# Antibody Fv designs against an EfeO-type cupredoxin-like domain

The target is an EfeO-type cupredoxin-like domain-containing protein from Candidatus Azambacteria.

Target sequence: MHQVLIKNSVYAPPTIIVKSGDTIQWINQDKVSHTTTSVKGLFNSGTIQSGGKWVYKINLKKGVYQYYCAIHPNKMKGTLTVE

Starting Fv, numbered sequentially along each chain: VH: EVKLLESGGGLVQPGGSLKLSCAASGFTFSDHWMNWVRQAPGKGLEWIGEIGKPGTIINYTPSLKDKFIISRDNAKNTLYLQMIKVRSEDTALYYCVRETTGENYGFSWGQGTLVTVSA VL: QAVVTQESALTTSPGETVTLTCRSSTGAVTDSHLANWVQEKPDHLFTGLIGGTSKRVPGVPARFSGSLIGDKAALTITGAQTEDEAIYFCALYYRFQYVFGGGTKLTVL

Computed backbone of the complex, before any changes:
Amino acid sequence: MHQVLIKNSVYAPPTIIVKSGDTIQWINQDKVSHTTTSVKGLFNSGTIQSGGKWVYKINLKKGVYQYYCAIHPNKMKGTLTVE
Amino acid sequence: EVKLLESGGGLVQPGGSLKLSCAASGFTFSDHWMNWVRQAPGKGLEWIGEIGKPGTIINYTPSLKDKFIISRDNAKNTLYLQMIKVRSEDTALYYCVRETTGENYGFSWGQGTLVTVSA
Amino acid sequence: QAVVTQESALTTSPGETVTLTCRSSTGAVTDSHLANWVQEKPDHLFTGLIGGTSKRVPGVPARFSGSLIGDKAALTITGAQTEDEAIYFCALYYRFQYVFGGGTKLTVL
């Protein structure tokens, strides 16, 4: 189980390396809502409420995928590398 | 039929500004990522930036981000490119490019609008 | 900054199969690079051919196909025609941006 924390409108870590079939959880530690939304529509958490989480089992091919918060898109960006 | 019509090009002096428009029809504009691309005379293609659907994310080629502002008006089916403090190197054809997401893929191109930066 | 590299020129003949390639300086090209192929004809007429590595844009002839070959994206024209003489650009998506290659001039003789 890999983990990405969302705090102060930042993904931590902002870059994560995983394998297909791994599971990642995003945990929102902020008082406001966030999302984990891939560019070009490959995955989307929907709204992750304050104190909530989103669990995603990786079913992506090897590659480098960019995602962002749809609520704070220009300041909150992350990268998911699948090996 | 997808149609993309760029307009607003023309002659502009160095240091000036210019706002380009792209009128879109034949598809649901708000459901598509949109791009600006340019081609200087005798050169290849340069990607300027993108705006996501329905307009929440905007990305630029890093060296160009202070020179351009991309925006969209989904009610008017229009994509915009604001050019700031233009230089002679900004002389180019500017293209509006629709990007499909999900099931259908690829670029649909407009015919371009010419911007000429001349003293 | 990523650099996308294509052959500068290729020559083929009508009926032959030709493959154009698209390489990234950042490493192997994968499906996540969303490789796009675009044809330029005179005068500055751009037509999208392939997106998402391998998906043909509607209306594009079936002789155009996209794939990954080794570490590169590839455009294959199976049974090239004289009207396929054009400049072909690829674009690769990486770290929130597309980068175009320099283009390949395809001559059909």

Every structure and outcome described here is a computational prediction, and none is a measurement of binding.

## The light chain around target Val39 and Lys40

The first design combines light L34F and Y94S. In the starting Fv, light Leu34 in CDR-L1 rests against target Lys40, and light Tyr94 in CDR-L3 against target Val64. The pair is favored by the calculation and becomes the parent sequence, the one that new designs build on and are compared with. Light Phe34 keeps Lys40 and reaches target Leu42, while light Ser94 only grazes target Gln66. Heavy Trp33 trades target Val39 and Lys40 for Tyr68. The larger ring at 34 may cover more nonpolar surface, but this design cannot separate the two mutations.

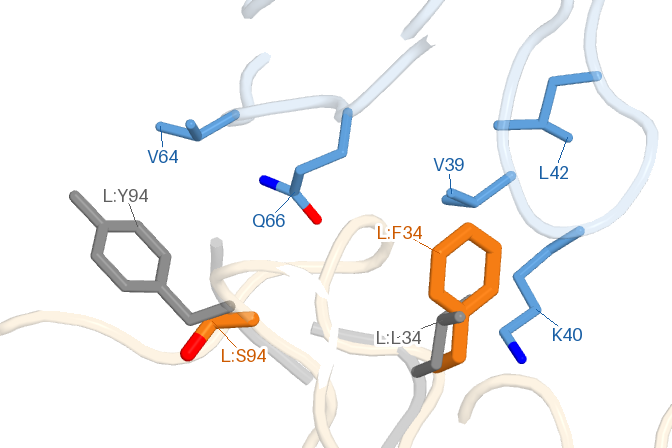
Light L34F and Y94S near target Val39, Lys40, Leu42, Val64 and Gln66, with old side chains gray, new ones orange and target residues blue. Each close-up shows one of several predicted models, with close polar atoms joined by dashes; the discussion ignores those that don't recur across predictions.

Light Y93F removes the hydroxyl from a CDR-L3 ring that lies against target Val39 and Lys40. The calculation disfavors it. Light Phe93 keeps the same partners, but contacts shift around it, and heavy Glu50 loses its salt bridge to Lys40. The hydroxyl may help organize this polar neighborhood, although it makes no modelled hydrogen bond to the target.

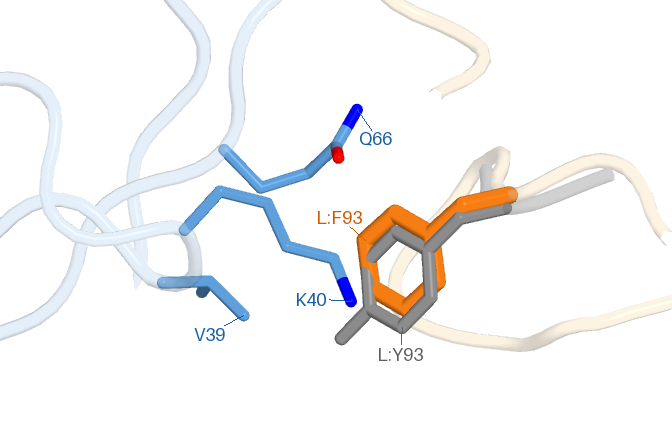
Light Y93F beside target Val39, Lys40 and Gln66.

The next design pairs light T30P with S32R in CDR-L1. Light Thr30 touches target Gly63, while light Ser32 lies along target Gly63, Val64 and Tyr65 and hydrogen-bonds to the Val64 backbone. This combination is strongly disfavored, and no reliable binding arrangement emerges. Proline could distort the loop, or arginine could crowd the target strand and be repelled by nearby lysines. Either mutation might be responsible.

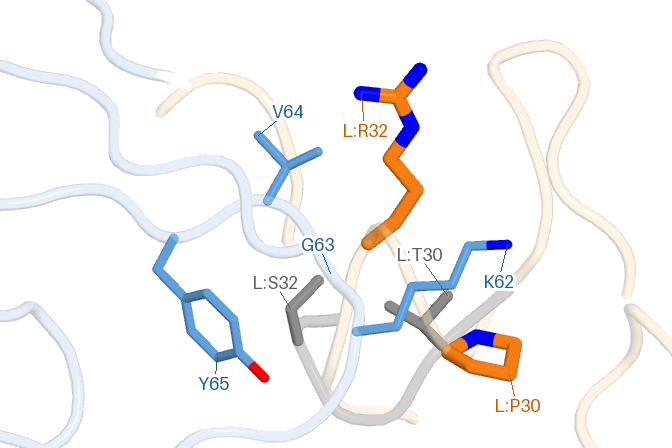
Light T30P and S32R, laid onto the earlier design's pose, with target Lys62, Gly63, Val64 and Tyr65.

Light Y93I puts a branched aliphatic side chain in place of the ring against target Val39 and Lys40. The calculation strongly disfavors the change and cannot place the Fv with confidence. Isoleucine is hydrophobic, but probably lacks the reach and flat face that this contact needs.

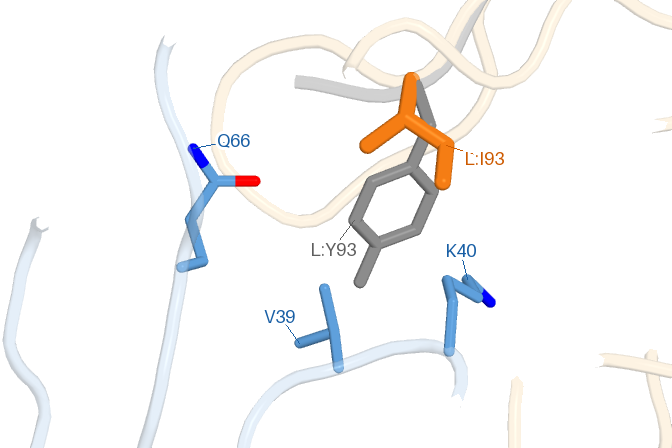
Light Y93I, laid onto the earlier design's pose, with target Val39, Lys40 and Gln66.

Light Y93L replaces the same ring, beside target Val39 and Lys40, with a side chain that branches farther from the backbone. It too is heavily disfavored, leaving the complex uncertain. Since leucine and isoleucine both fare much worse than phenylalanine, the missing ring is a likelier cause than the branching pattern.

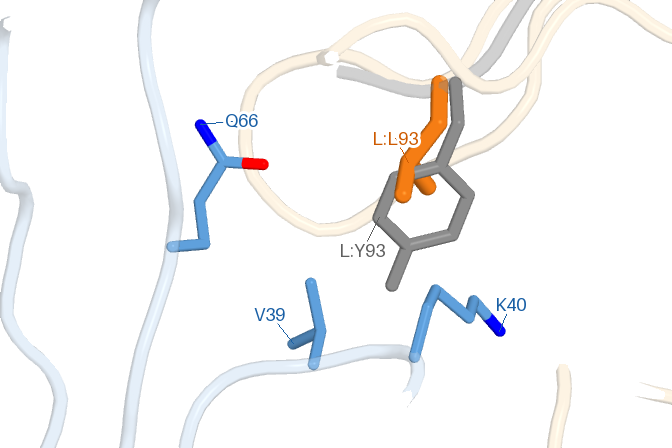
Light Y93L near target Val39, Lys40 and Gln66.

## CDR-H2 at target Tyr68 and Pro73

Heavy I57W enlarges a CDR-H2 residue that sits against target Tyr68 and Pro73. The calculation disfavors this design. Heavy Trp57 keeps those partners and adds target Lys77, so the contacts do not explain the result. The bulky indole may fit awkwardly: touching more of the target does not guarantee a better design.

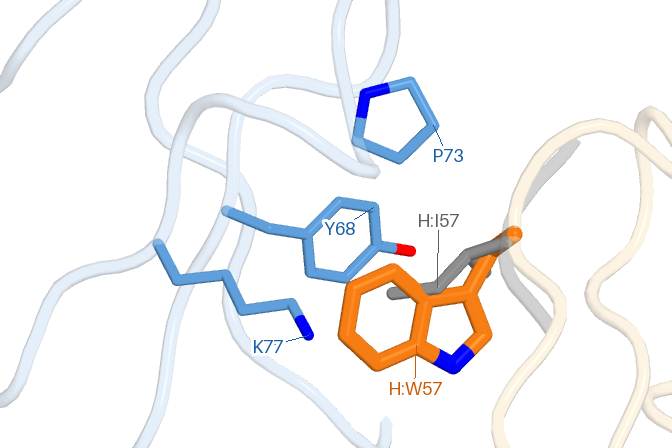
Heavy I57W with target Tyr68, Pro73 and Lys77.

## The light chain along target Gly63 to Gln66

Light S32G removes the side chain from the serine that lies along target Gly63 to Tyr65 and hydrogen-bonds to the Val64 backbone. It is favored by the calculation and joins the parent sequence. Light Gly32 only skims the strand, the hydrogen bond disappears, and light Asp31 loses its salt bridge to target Lys61. However, light Phe34 now reaches target Tyr65. Glycine's small size and backbone freedom may let the loop settle so that this ring fits better.

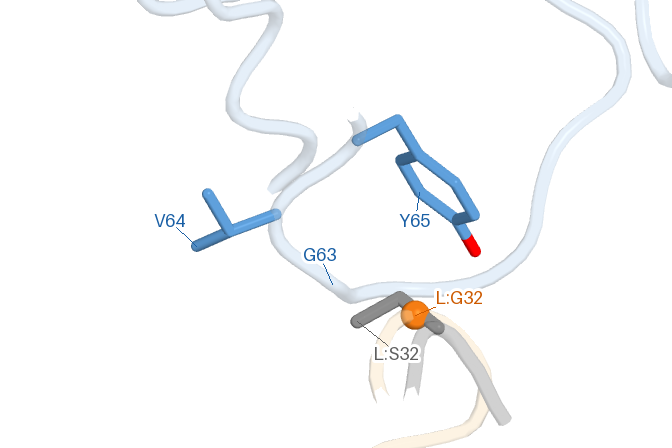
Light S32G beside target Gly63, Val64 and Tyr65.

Light R95N shortens and neutralizes a CDR-L3 residue that just brushes target Gln66. The calculation is essentially indifferent, and the parent sequence keeps arginine. Light Asn95 makes the same marginal contact, suggesting that neither length nor positive charge matters much here.

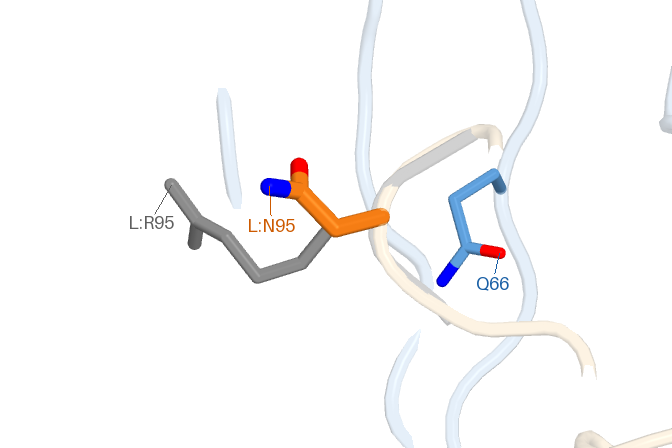
Light R95N near target Gln66.

Light S94D adds a negative charge at another position that grazes target Gln66. The result is about level with the parent sequence, so serine stays. Light Asp94 remains peripheral, and light Phe34 loses touch with target Tyr65. The carboxylate finds no charged partner on the target, which may be why it offers nothing.

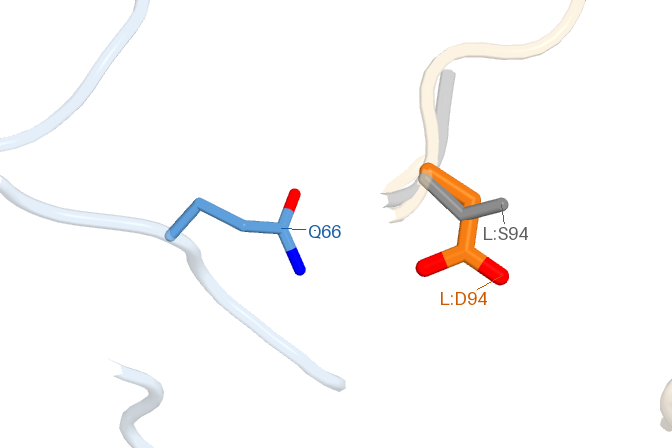
Light S94D near target Gln66.

Light S94Y restores the starting tyrosine where serine has only a glancing contact with target Gln66. This reversion is disfavored by the calculation. Light Tyr94 hardly meets Gln66 and does not recover target Val64. Heavy-chain contacts appear at target Lys40 and Pro73, while light Phe34 loses Tyr65. With serine and aspartate about equal, small size seems to suit position 94, and Y94S plausibly contributed to the first design's gain.

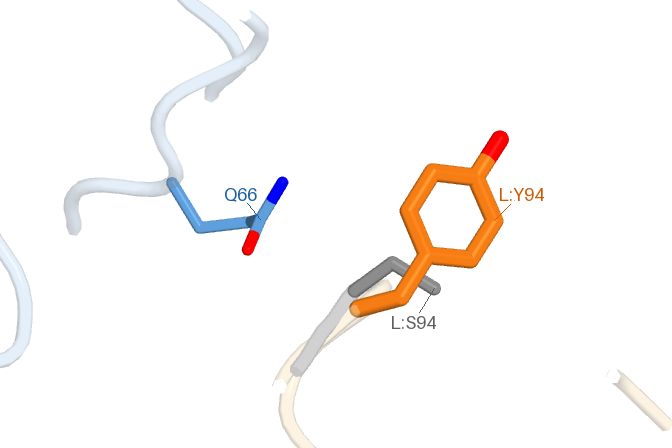
Light S94Y near target Gln66.

## Charges around target Lys40

Light Y93D exchanges the ring against target Val39 and Lys40 for a short acidic side chain. The calculation disfavors it by a wide margin and yields no dependable pose. Although aspartate could in principle pair with lysine, it cannot supply the broad surface that the other variants at 93 also suggest is needed.

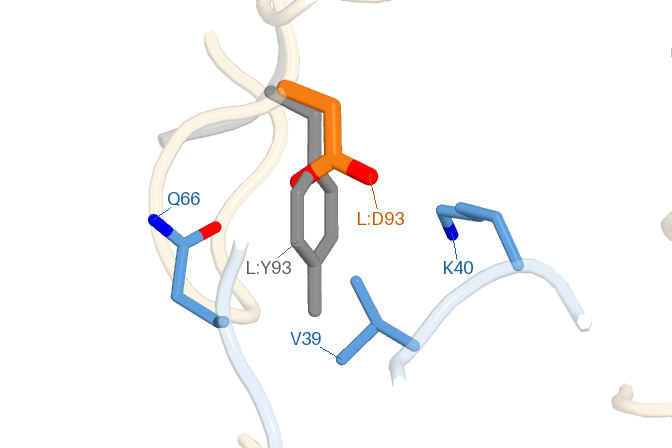
Light Y93D, laid onto the earlier design's pose, with target Val39, Lys40 and Gln66.

Heavy E50K reverses the charge of a CDR-H2 residue that forms a salt bridge with target Lys40. This design is sharply disfavored, with no trustworthy model of the complex. The likely reason is repulsion, since a positive side chain now occupies a position that faces the target's lysine.

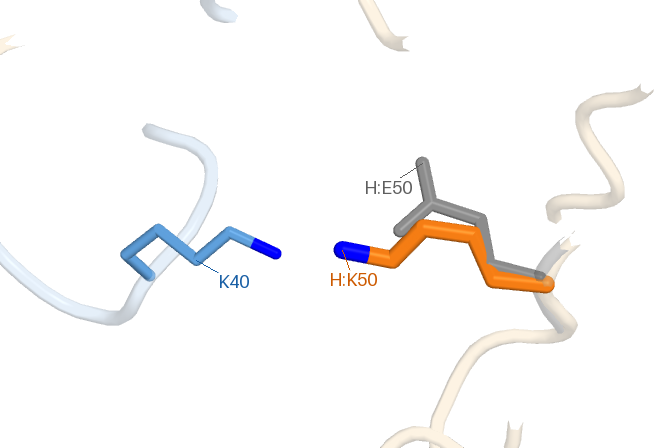
Heavy E50K, laid onto the earlier design's pose, with target Lys40.

## Heavy position 57 and the light-chain loops

Heavy I57F substitutes a phenyl ring for the isoleucine against target Tyr68 and Pro73. The calculation favors it, and it enters the parent sequence. Heavy Phe57 adds target Lys77, the heavy Thr56 backbone hydrogen-bonds to target Asn74, and light Tyr98 hydrogen-bonds to target Lys40. Heavy Glu50 gives up its salt bridge and heavy Asn59 its hydrogen bond to Lys77. Tryptophan reaches the same residues yet is disfavored, so the advantage probably lies in a ring of the appropriate size.

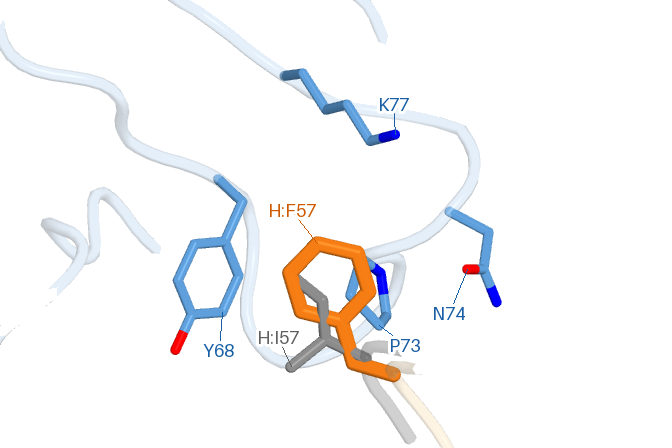
Heavy I57F with target Tyr68, Pro73, Asn74 and Lys77.

Light T30W and R95K come together in the next design. Light Thr30 contacts target Gly63, and light Arg95 brushes target Gln66. The pair is strongly disfavored by the calculation. Both new residues keep the old partners, but light Asp31 loses target Lys61, light Phe34 loses Tyr65, and light Tyr98 loses its hydrogen bond to Lys40. Because position 95 tolerates asparagine, the bulky tryptophan is the likelier cause, though neither mutation is tested alone.

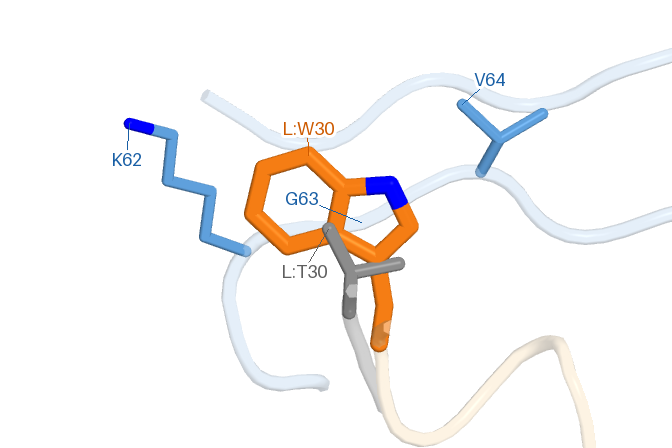
Light T30W with target Lys62, Gly63 and Val64.

Another design couples heavy F57I with light F96Y. Heavy Phe57 covers target Tyr68, Pro73 and Lys77, while light Phe96 in CDR-L3 rests on target Val39, Gln66 and Lys77. Together the mutations are heavily disfavored. Light Tyr96 gains hydrogen bonds to the backbone of target Tyr67 and Gly78, but heavy Ile57 no longer reaches Lys77, and the hydrogen bonds from heavy Thr56 and light Tyr98 vanish. Undoing I57F probably explains part of the drop, leaving the effect of the new hydroxyl unresolved.

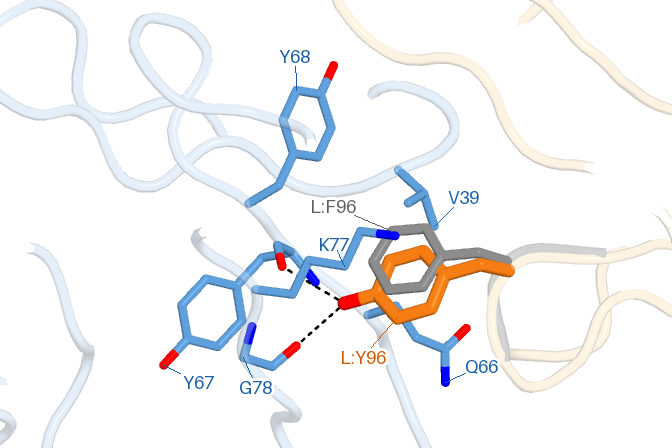
Light F96Y with target Val39, Gln66, Tyr67, Tyr68, Lys77 and Gly78.

Heavy F57R swaps the ring on target Tyr68, Pro73 and Lys77 for a flexible, positive side chain. The calculation strongly disfavors it. Heavy Arg57 still touches Tyr68 and Pro73 and hydrogen-bonds to the Pro73 backbone, but it brings its charge close to Lys77, and heavy Thr56 loses target Asn74. Repulsion and the loss of ring packing probably outweigh the new bond and the returning heavy Glu50 salt bridge.

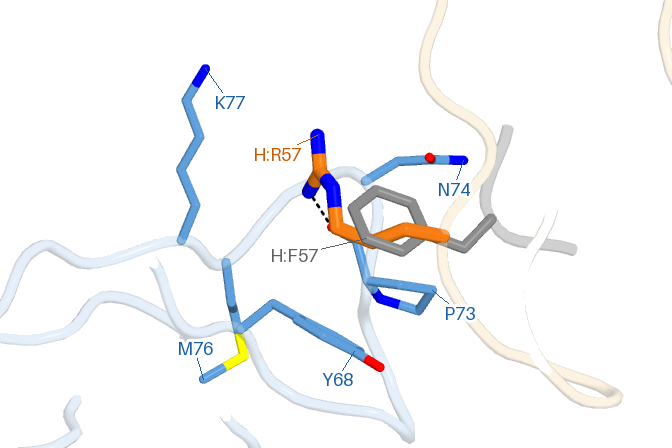
Heavy F57R with target Tyr68, Pro73, Asn74, Met76 and Lys77.

Light F34R alters the ring that now spans target Val39, Lys40, Leu42 and Tyr65. Compared with the parent sequence, it is greatly disfavored. Light Arg34 retains only Lys40, and both heavy Tyr105 and light Tyr98 lose their hydrogen bonds to that residue. A positive side chain appears poorly suited to a largely nonpolar patch with a lysine in it.

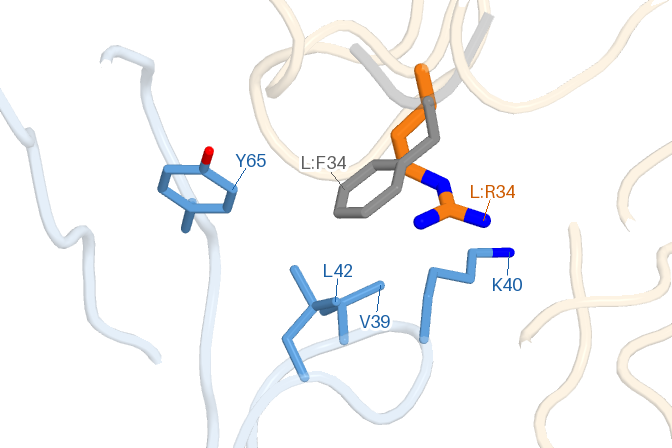
Light F34R with target Val39, Lys40, Leu42 and Tyr65.

Light R95P places proline where arginine makes only slight contact with target Gln66. The calculation disfavors this by a large margin. Light Pro95 sits more firmly against Gln66, so lost contact does not account for the result. Since asparagine is tolerated, proline's constrained backbone may be the problem, straining the loop that carries light Tyr93 and Phe96.

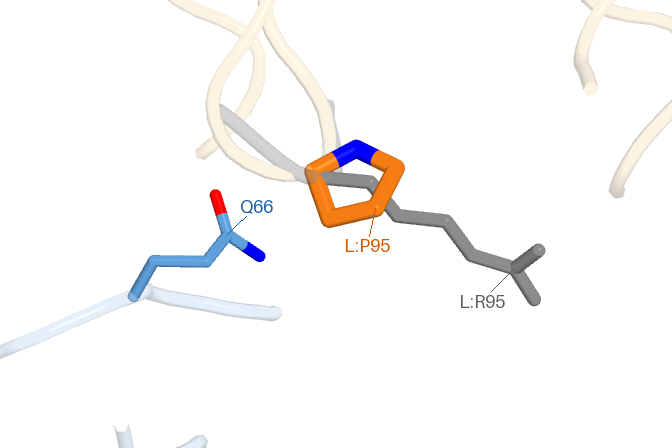
Light R95P near target Gln66.

## The whole interface

The best design carries heavy I57F with light S32G, L34F and Y94S. The calculation strongly favors it over the starting Fv and predicts its interface with confidence.

Its sequence is: VH: EVKLLESGGGLVQPGGSLKLSCAASGFTFSDHWMNWVRQAPGKGLEWIGEIGKPGTFINYTPSLKDKFIISRDNAKNTLYLQMIKVRSEDTALYYCVRETTGENYGFSWGQGTLVTVSA VL: QAVVTQESALTTSPGETVTLTCRSSTGAVTDGHFANWVQEKPDHLFTGLIGGTSKRVPGVPARFSGSLIGDKAALTITGAQTEDEAIYFCALYSRFQYVFGGGTKLTVL

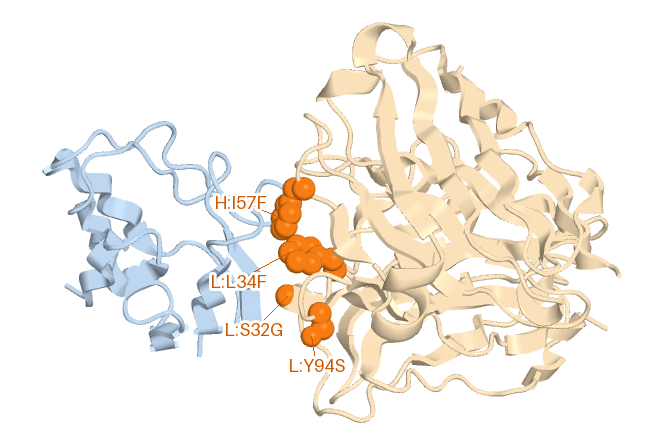
The whole final complex, with the target pale blue, the binder pale orange and side chains that differ from the start shown as orange spheres.

The predictions favor a binder that surrounds target Lys40 with rings and negative charge. Heavy Glu99 supplies the salt bridge, heavy Tyr105 and light Tyr98 add hydrogen bonds, and heavy Thr101 lies alongside. Light 93 prefers tyrosine against target Val39 and Lys40, and phenylalanine suits light 34, where it extends to Leu42 and Tyr65.

On the adjoining surface, the predictions favor phenylalanine at heavy 57, across target Tyr68, Pro73 and Lys77, over isoleucine, tryptophan or arginine. Heavy Trp33 on target Tyr68 and light Phe96 on target Val39, Gln66 and Lys77 complete this aromatic surface, although neither is tested alone. Along the strand from target Gly63 to Gln66, small residues do best: glycine at light 32, and serine or aspartate at light 94.

The changes to avoid, according to the predictions, are positive charge at heavy 50, heavy 57 or light 34, loss of the ring at light 93, and proline at light 95. Proline or tryptophan at light 30 and arginine at light 32 are also suspect, but that evidence comes only from paired mutations.